# A minibinder on a greasy helix: reading an interface through its edits

The surface our binder covers is mostly greasy: a helix rich in methionine, with loops at either end and a neighboring helical patch alongside. It belongs to our target, a STAS/SEC14 domain-containing protein from Flavobacteriaceae.

Here is the target: MTSVKHTEYYSQILKELNYPFGDIYIFKGFVVSEIKQGVTVSWKKHAKHFVQDIAYYLGTDGKDVVYISNRIHSYSVKAVDWLQFFKSDYGMKAYAVVSDSPMGKMNVMVENLFFDNKIKSFNSLYDAINWAKKDLEKVA

And here is the starting minibinder, 69 residues long: MKEKIVEVEISIEEEDGKLYVYLKPKTSDGEGYITVEFSLPDDDPDEVEKFKKKIKKLKEEMEEFVEEQ

In silico complex, binder last:
């Protein structure tokens, strides 16, 4: 698994947000998140903060932005907290996860329980970014 | 040294108005463990039943994933 900062895409970055729990890389139309090993991501403690910061930087509510979770480290998501995100004033155009472990893929299946099966899974960060760029072109 | 999941056990238990979903993936080297705890508003039995059906479908998807590895 490769971090986005070690790819050719990193030269296209607009903003990097660094938190104690992980890093957020903002690009034109999509965002890549890379959470640190051992974190349990929750809405109140983690996601609300970076969703607000992304929206603030972009000057939007995030509904035109594709989110890519590049899971280069083993971490967990409090899957039920997706309900709190969906009740918020923030949104996303689409959501993708990059994972190459069977356990990671099963965690995504649990998240999909609350995400209405709309999470897109990829084995490769490049495939996820290419998909995100095509998705943005459909509706822009 | 990538582990493979050979089986997943899923159970649902109700206790004190909460649903507990236990996922026990079994790898080639041993057993993994995933526990999901969540509370649902249980003032609507139809919504609880719909959620249980979603978990049953999730189990089927996980079993298919294991077979496709």
């Amino acid at each position: 698994m490769t971090s986005v900062k070690h790819t050719e895409y990193y030269s296209q970055i607009l903003k990097e947000l660094n938190y104690p729990f992980g890093d957020i890389y903002i690009f034109k139309g999509f965002v890549v998140s890379e959470i640190k090993q051992g974190v349990t991501v929750s809405w109140k403690k983690h996601a609300k903060h970076f969703v607000q910061d992304i929206a603030y930087y972009l000057g939007t509510d995030g509904k035109d932005v594709v989110y890519i979770s590049n899971r280069i480290h083993s971490y967990s998501v409090k899957a039920v907290d997706w309900l709190q995100f969906f009740k918020s004033d923030y949104g996303m155009k689409a959501y993708a996860v990059v994972s190459d472990s069977p356990m990671g893929k099963m965690n995504v299946m649990v998240e999909n329980l609350f995400f209405d099966n709309k999470i897109k899974s990829f084995n490769s960060l490049y495939d996820a970014i290419n998909w995100a760029k095509k998705d943005l072109e459909k509706v822009a | 040294m990538k582990e493979k999941i050979v089986e997943v056990e899923i159970s649902i238990e109700e206790e004190d108005g909460k649903l507990y979903v236990y996922l026990k993936p079994k790898t080639s080297d041993g057993e993994g463990y995933i526990t999901v705890e969540f509370s649902l508003p249980d003032d609507d039995p139809d919504e609880v039943e719909k959620f249980k059906k979603k978990i049953k479908k999730l189990k089927e998807e996980m079993e298919e994933f294991v077979e496709e590895q």

The target's main helix presents P102, M103, K105, M106, N107, M109, V110, L113 and F114. D100 and S101 lead into it, F115 and K118 follow, and A79, V80 and L83 sit nearby. The binder answers with a helix, strands and loops. Throughout, residues numbered 79 or higher are the target's, and the rest are the binder's.

Every structure and every change in binding here is computed, and none has been measured. Each trial modifies the best design so far, which we call the working design.

## Trial 1: K2H/V6T

Bearing K2H/V6T, the binder is predicted to bind more strongly. In the opening loop, K2 rests on D100 and hydrogen-bonds to its backbone, whereas H2 has no lasting contact in this model. Position 6, on the first strand, stays clear of the target either way. The contacts don't explain the gain, but both edits enter the working design.

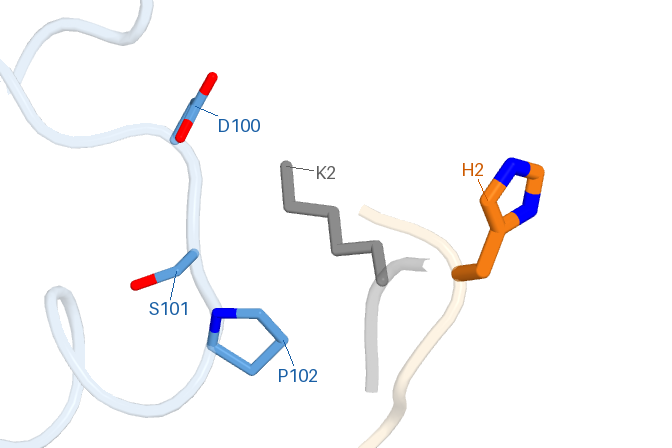
K2H near target D100, S101 and P102, with the old side chain gray, the new one orange and target residues blue. Throughout, dashed lines are the polar contacts of just the one model drawn; the text goes by what most predictions agree on, which may be fewer bonds.

## Trial 2: I5F/L58Y/M62L/F65Y

Variant I5F/L58Y/M62L/F65Y is predicted to lower affinity sharply, and it has no reliable bound structure. Before the edits, I5 lies against P102 and M106, while L58, M62 and F65 line the binder's helix and all touch M109. Extra rings and hydroxyls may crowd this greasy seam, though we can't single out one edit. We keep the working design.

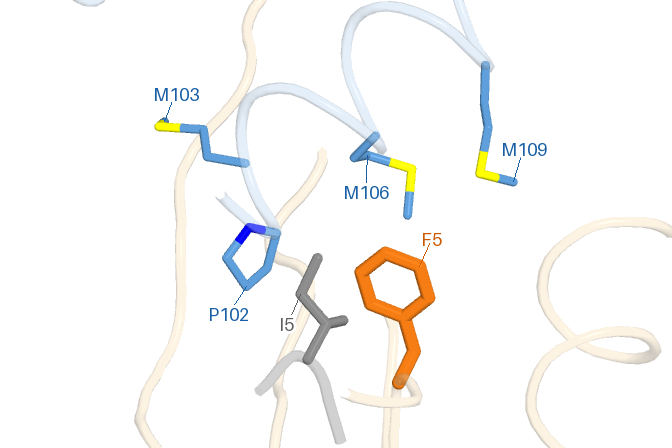
I5F beside target P102, M103, M106 and M109.

## Trial 3: L23I/T27S/Y33H/E49A

What L23I/T27S/Y33H/E49A does, basically, is boost predicted binding. On the second strand, leucine and isoleucine at 23 both just graze V110, and the other positions have no persistent target contact before or after. The benefit may be indirect, since the contacts offer no explanation. All four edits carry forward.

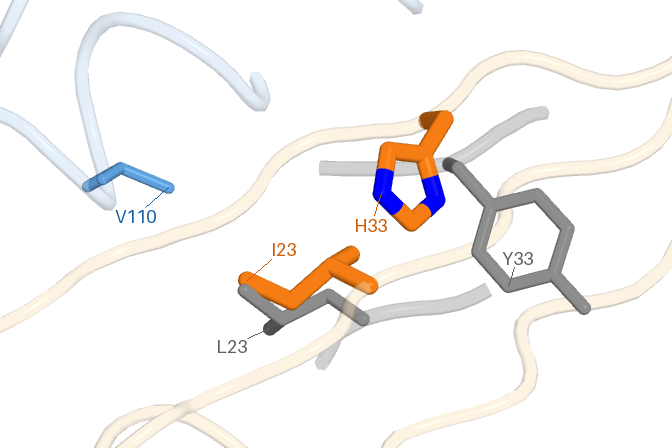
L23I and Y33H, shown with target V110.

## Trial 4: L58I/F65I/Q69G

The L58I/F65I/Q69G variant shows greatly reduced binding in the prediction, with no dependable placement on the target. L58 had covered M109 and L113, F65 had spanned P102, K105, M106 and M109, and the terminal Q69 had touched P102. Isoleucine is still greasy, but it branches near the backbone and lacks a ring's breadth, so shape may matter here. We set these edits aside.

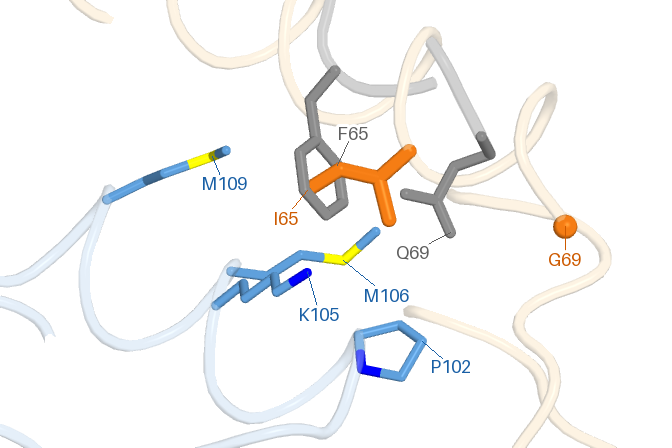
F65I and Q69G with target P102, K105, M106 and M109.

## Trial 5: V8F/P25V/I55L/Q69I

The V8F/P25V/I55L/Q69I variant's predicted affinity decreases. On the first strand, V8 touches M106, and the bulkier F8 loses that contact. The other edited positions keep their partners, and I23 and I34 gain some packing. However, H2, which in the working design now hydrogen-bonds to D100, lets go. The losses at 2 and 8 may outweigh the gains, and nothing is kept.

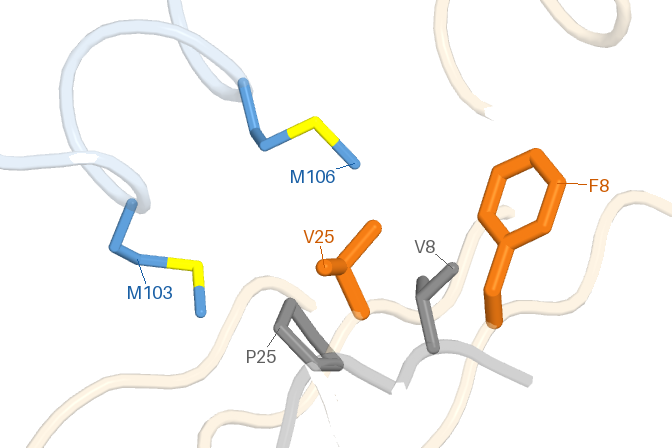
P25V and V8F beside target M103 and M106.

## Trial 6: K4E/P25R/Q69E

Relative to the working design, K4E/P25R/Q69E probably binds far worse, and the model can't place it with confidence. P25, on the second strand, had rested on M103 and M106, where a long, charged arginine would plausibly be a poor fit. K4 and Q69, both near P102, turn acidic at the same time, so the cause stays uncertain. The working design stands.

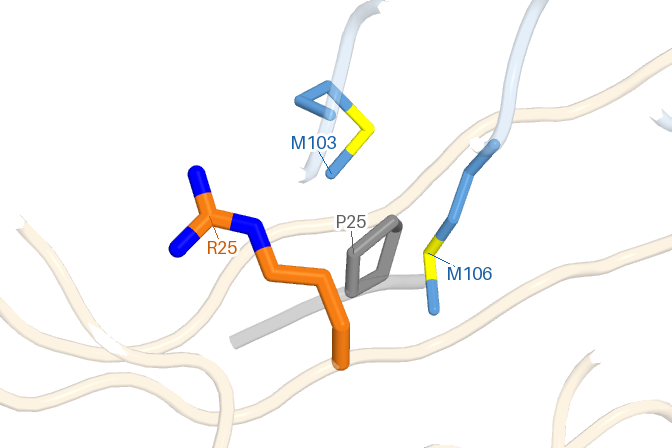
P25R beside target M103 and M106.

## Trial 7: P25A/K57A/E63Q

Bearing P25A/K57A/E63Q, the binder is expected to bind more strongly. A25 only brushes the methionines that proline lay against, and helix positions 57 and 63 stay off the target. Meanwhile E3 gains P102, I23 gains V110 and I34 gains M106, although H2 releases D100 and S101. Perhaps a smaller residue lets the strands settle, but no edit is tested alone. This becomes the working design.

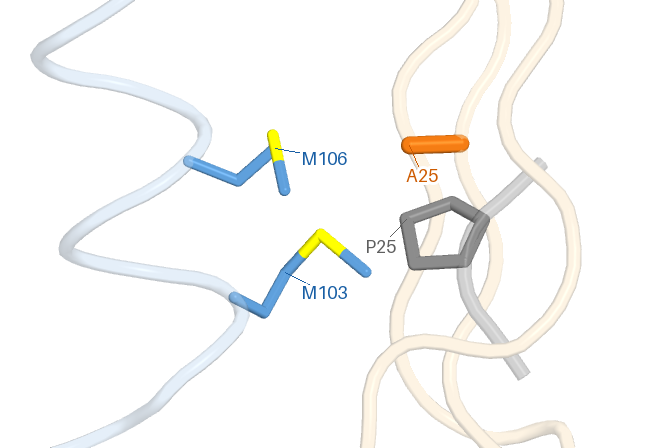
P25A beside target M103 and M106.

## Trial 8: K54N/I55D

Variant K54N/I55D comes out as strongly affinity-lowering in the computation, with no trustworthy complex. On the binder's helix, K54 had hydrogen-bonded to the backbone of L113 and F115, and both K54 and I55 had leaned on L113. Lysine suits the end of a target helix, where backbone carbonyls are exposed. Asparagine is likely too short to reach, and aspartate puts charge against a leucine. We keep neither.

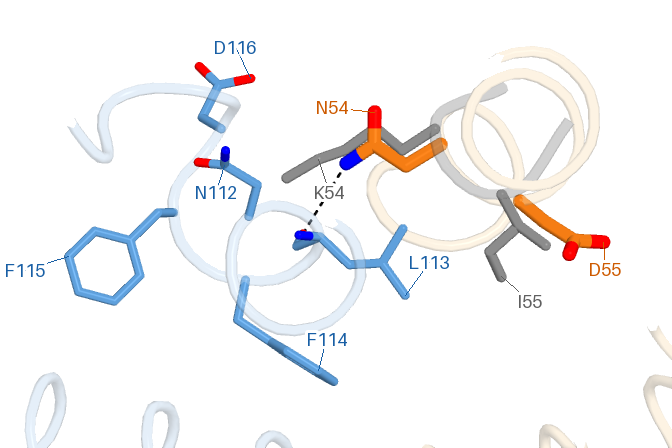
K54N and I55D with target N112, L113, F114, F115 and D116.

## Trial 9: E3R/M62D/F65L

What E3R/M62D/F65L does in the model is cut binding severely, leaving no convincing bound arrangement. E3 had touched P102, M62 had touched M106, and F65 had covered both, along with K105 and M109. Aspartate brings charge to a methionine surface while leucine removes the broad ring, and either could hurt. The working design is unchanged.

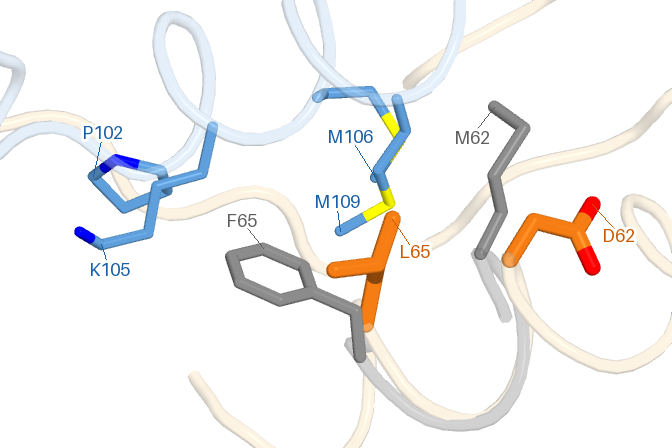
F65L and M62D, laid onto the earlier design's pose, with target P102, K105, M106 and M109.

## Trial 10: I34L/L58V/E61D/Q69V

The I34L/L58V/E61D/Q69V variant shows reduced predicted binding. On the third strand, I34 reaches M103, M106 and N107, but L34 holds only M106. V58 shifts from V110 toward N112 and L113, D61 trades M109 for a salt bridge with K118, and V69 leaves P102. K54 also loses its hydrogen bond to L113. The new salt bridge and some added packing apparently don't compensate, so we drop these edits.

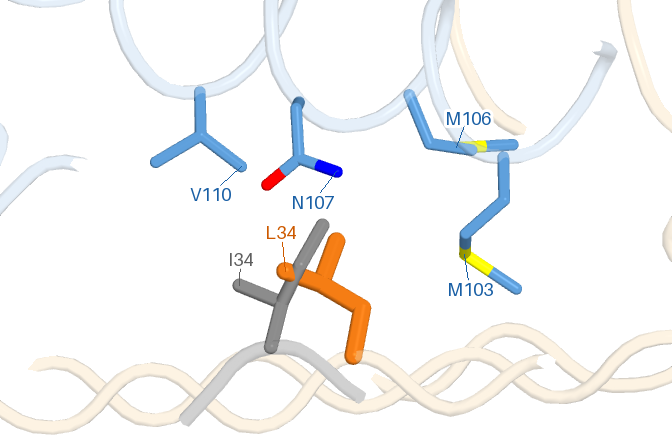
I34L with target M103, M106, N107 and V110.

## Trial 11: I23N/I34T/E61R

The I23N/I34T/E61R variant's computed affinity falls steeply. N23 hardly reaches V110, T34 exchanges its packing on the methionines for a hydrogen bond to N107, and R61 leaves M109. K54 loses its backbone bonds too. A new hydrogen bond seems poor payment for greasy contact on this surface. We stay with the working design.

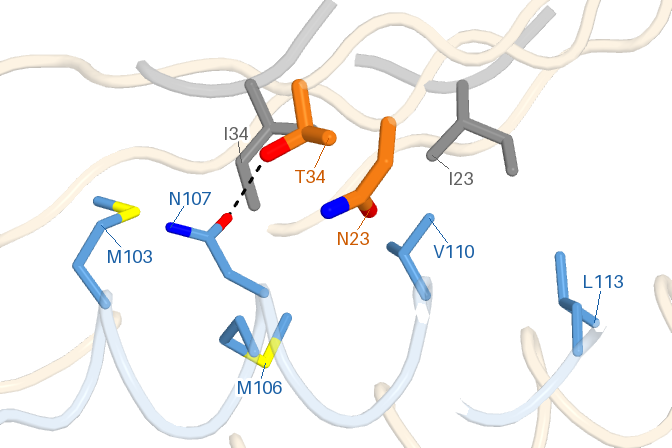
I34T and I23N with target M103, M106, N107, V110 and L113.

## Trial 12: A25V/F38H

Relative to the working design, A25V/F38H probably binds about the same. V25 sits more firmly on M103 and M106. On the third strand, H38 keeps phenylalanine's contacts with V80 and F114 but gives up L113. Elsewhere, V36 and M62 gain packing while I23 loses it. The changes may cancel, or both may be tolerated. Neither is adopted.

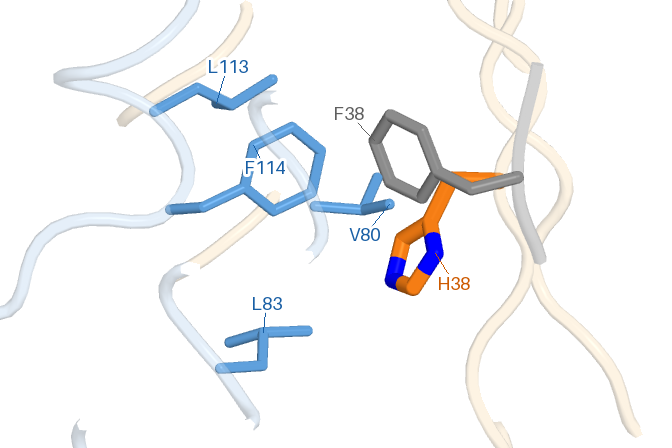
F38H with target V80, L83, L113 and F114.

## Trial 13: E3D/F38M/F51A/E61D

Bearing E3D/F38M/F51A/E61D, the binder is predicted to bind much less strongly. M38 keeps the same partners histidine did, but on the binder's helix, trimming F51 to alanine removes its contact with F114. The shorter D3 and D61 only skim the target, and K54 comes away from L113 and F115. Losing the F51 ring may loosen this whole end of the interface. We discard the set.

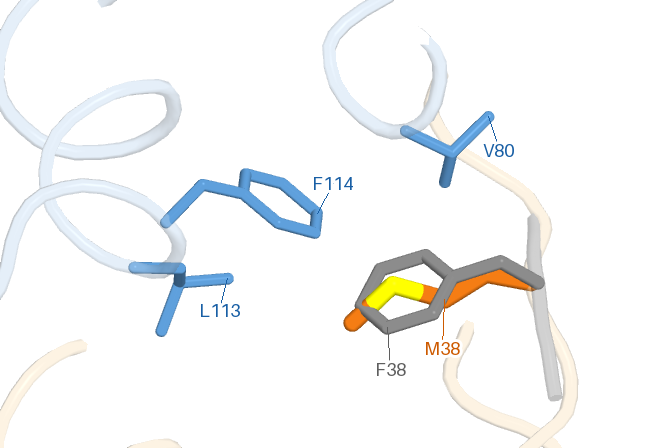
F38M with target V80, L113 and F114.

## Trial 14: E3D/A25E/Q69N

Variant E3D/A25E/Q69N is modelled as strongly affinity-lowering. D3 weakens the contact with P102, and N69 loses it. E25 presses against M103, while I23 loses V110 and I34 loses N107. As with arginine earlier, a charge at 25 may disturb how the strands meet the methionines, though the loop edits could contribute. The working design stays.

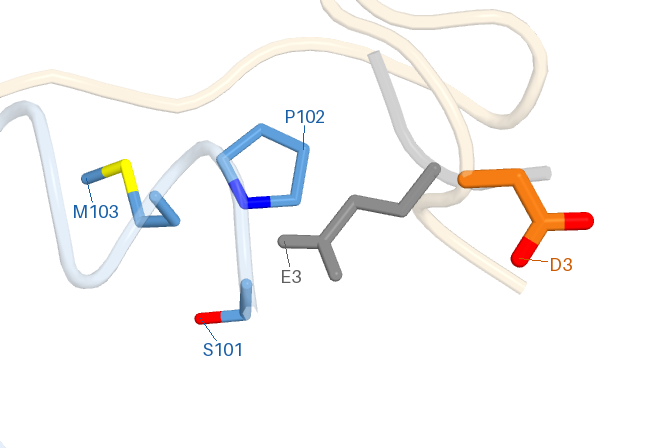
E3D near target S101, P102 and M103.

## Trial 15: E3P/K26R/I55L

What E3P/K26R/I55L does, basically, is leave predicted binding about where it was. P3 touches P102 more lightly than glutamate, R26 grazes M103 as lysine did, and L55 still covers L113. H2 regains D100 and S101, with no net benefit. Leucine looks acceptable at 55, but these edits aren't carried forward.

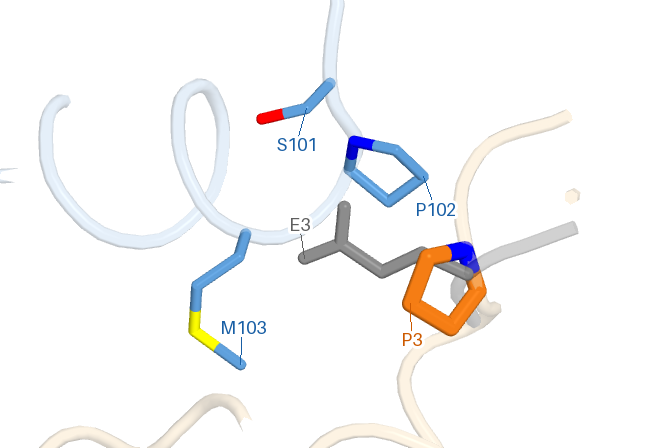
E3P near target S101, P102 and M103.

## Trial 16: E3K/A25S/I55L

The E3K/A25S/I55L variant shows weaker binding in the model. K3 only brushes P102, and S25 brushes M103 but no longer M106. I34 loses M106 and N107, and K54 loses its bond to L113. L55 keeps its contact and was just tolerated in other company, so suspicion leans toward the lysine or the serine. We retain the working design.

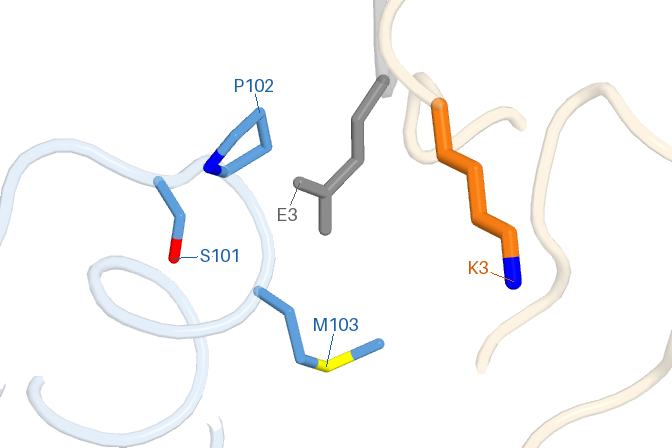
E3K near target S101, P102 and M103.

## Trial 17: T35L/V36S/M62Q

The T35L/V36S/M62Q variant's predicted affinity increases. On the third strand, T35 has no regular contact, but L35 lies on M106 and V110. S36 lightly touches A79 and V110, and Q62 keeps methionine's contact with M106. H33 and V8 gain packing, while I34 gives up the methionines and E3 leaves P102. The leucine's new greasy contact is a plausible cause, though it isn't isolated. All three edits join the working design.

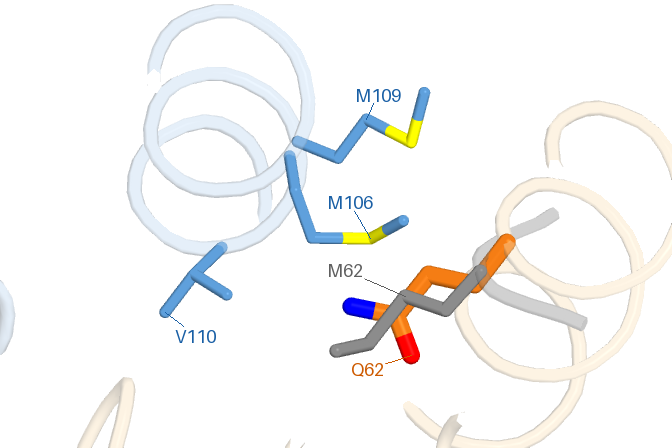
M62Q with target M106, M109 and V110.

## Trial 18: K4R/V8N/I55F

Relative to the working design, K4R/V8N/I55F is expected to bind about equally well. R4 loses a faint contact with P102, N8 still touches M106, and F55 meets L113 more loosely than isoleucine did. Q62 adds a hydrogen bond to the backbone of M106, which may offset the small losses. We leave the working design as it is.

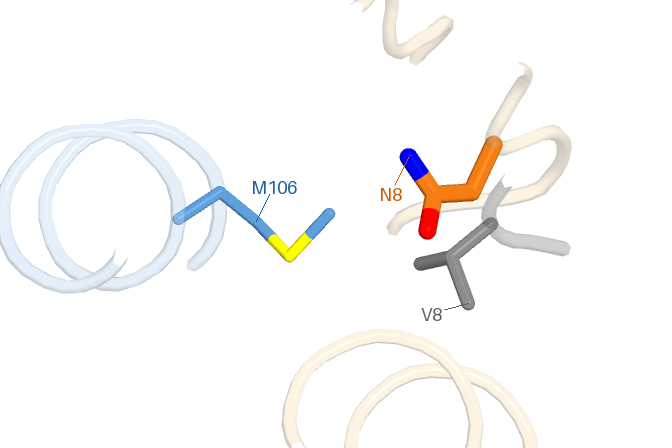
V8N beside target M106.

## Trial 19: L58V/E61D/Q62N/V66W

Bearing L58V/E61D/Q62N/V66W, the binder is predicted to bind far less strongly, and its position on the target becomes uncertain. L58 had covered M109, V110 and L113, E61 had touched M109 and paired with K118, and Q62 had rested on M106. All three get shorter, while V66, at the edge of M106, becomes a bulky tryptophan. Together they probably spoil the fit between the helices, and we keep none.

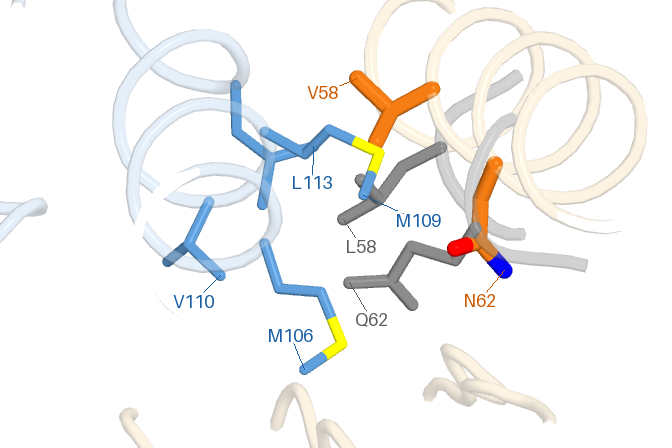
L58V and Q62N with target M106, M109, V110 and L113.

## The final design

The best design is the one from trial 17, which also carries the edits of trials 1, 3 and 7. It is predicted to bind far better than the start, with a confidently modelled interface.

Here is its sequence: MHEKITEVEISIEEEDGKLYVYIKAKSSDGEGHILSEFSLPDDDPDEVAKFKKKIKALKEEQQEFVEEQ

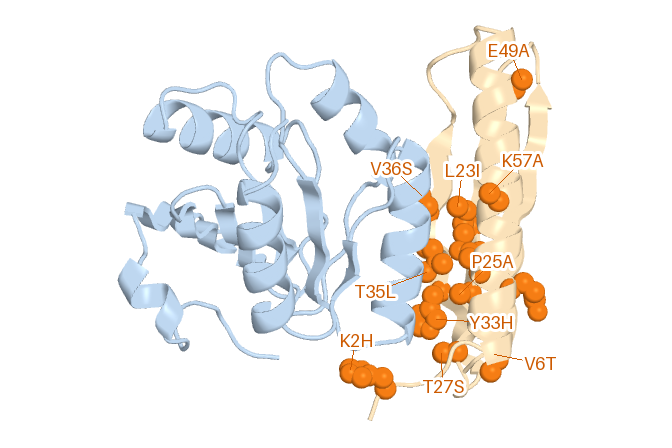
The final complex, with the target pale blue, the binder pale orange and side chains that differ from the start as orange spheres.

## What this target wants

The predictions favor a close, greasy fit along the target's helix. On the binder's helix, that means F65 across P102, K105, M106 and M109, L58 over M109, V110 and L113, and F51 against L113 and F114. Every variant that replaced one of these fared worse, although always alongside other edits. Position 55 takes a hydrophobic side chain, and 62 works with a long, uncharged one, methionine or glutamine.

On the strands, the models favor I23 and L35 by V110, and a small nonpolar residue at 25, facing M103 and M106. F38 covers V80 and F114, with some apparent room for histidine. The loops add I5 on P102 and the nearby methionines, and P41 on L83.

The favored polar contacts sit at the rim. K54 reaches the backbone of L113 and F115, and bonds there are missing in several weaker variants. E61 pairs with K118, while the bond from H2 to D100 comes and goes without tracking the outcome.

Finally, the predictions argue against charge at 25, aspartate at 55 or 62, shortening the helix's contact residues, and trading hydrophobic packing for an isolated hydrogen bond or salt bridge.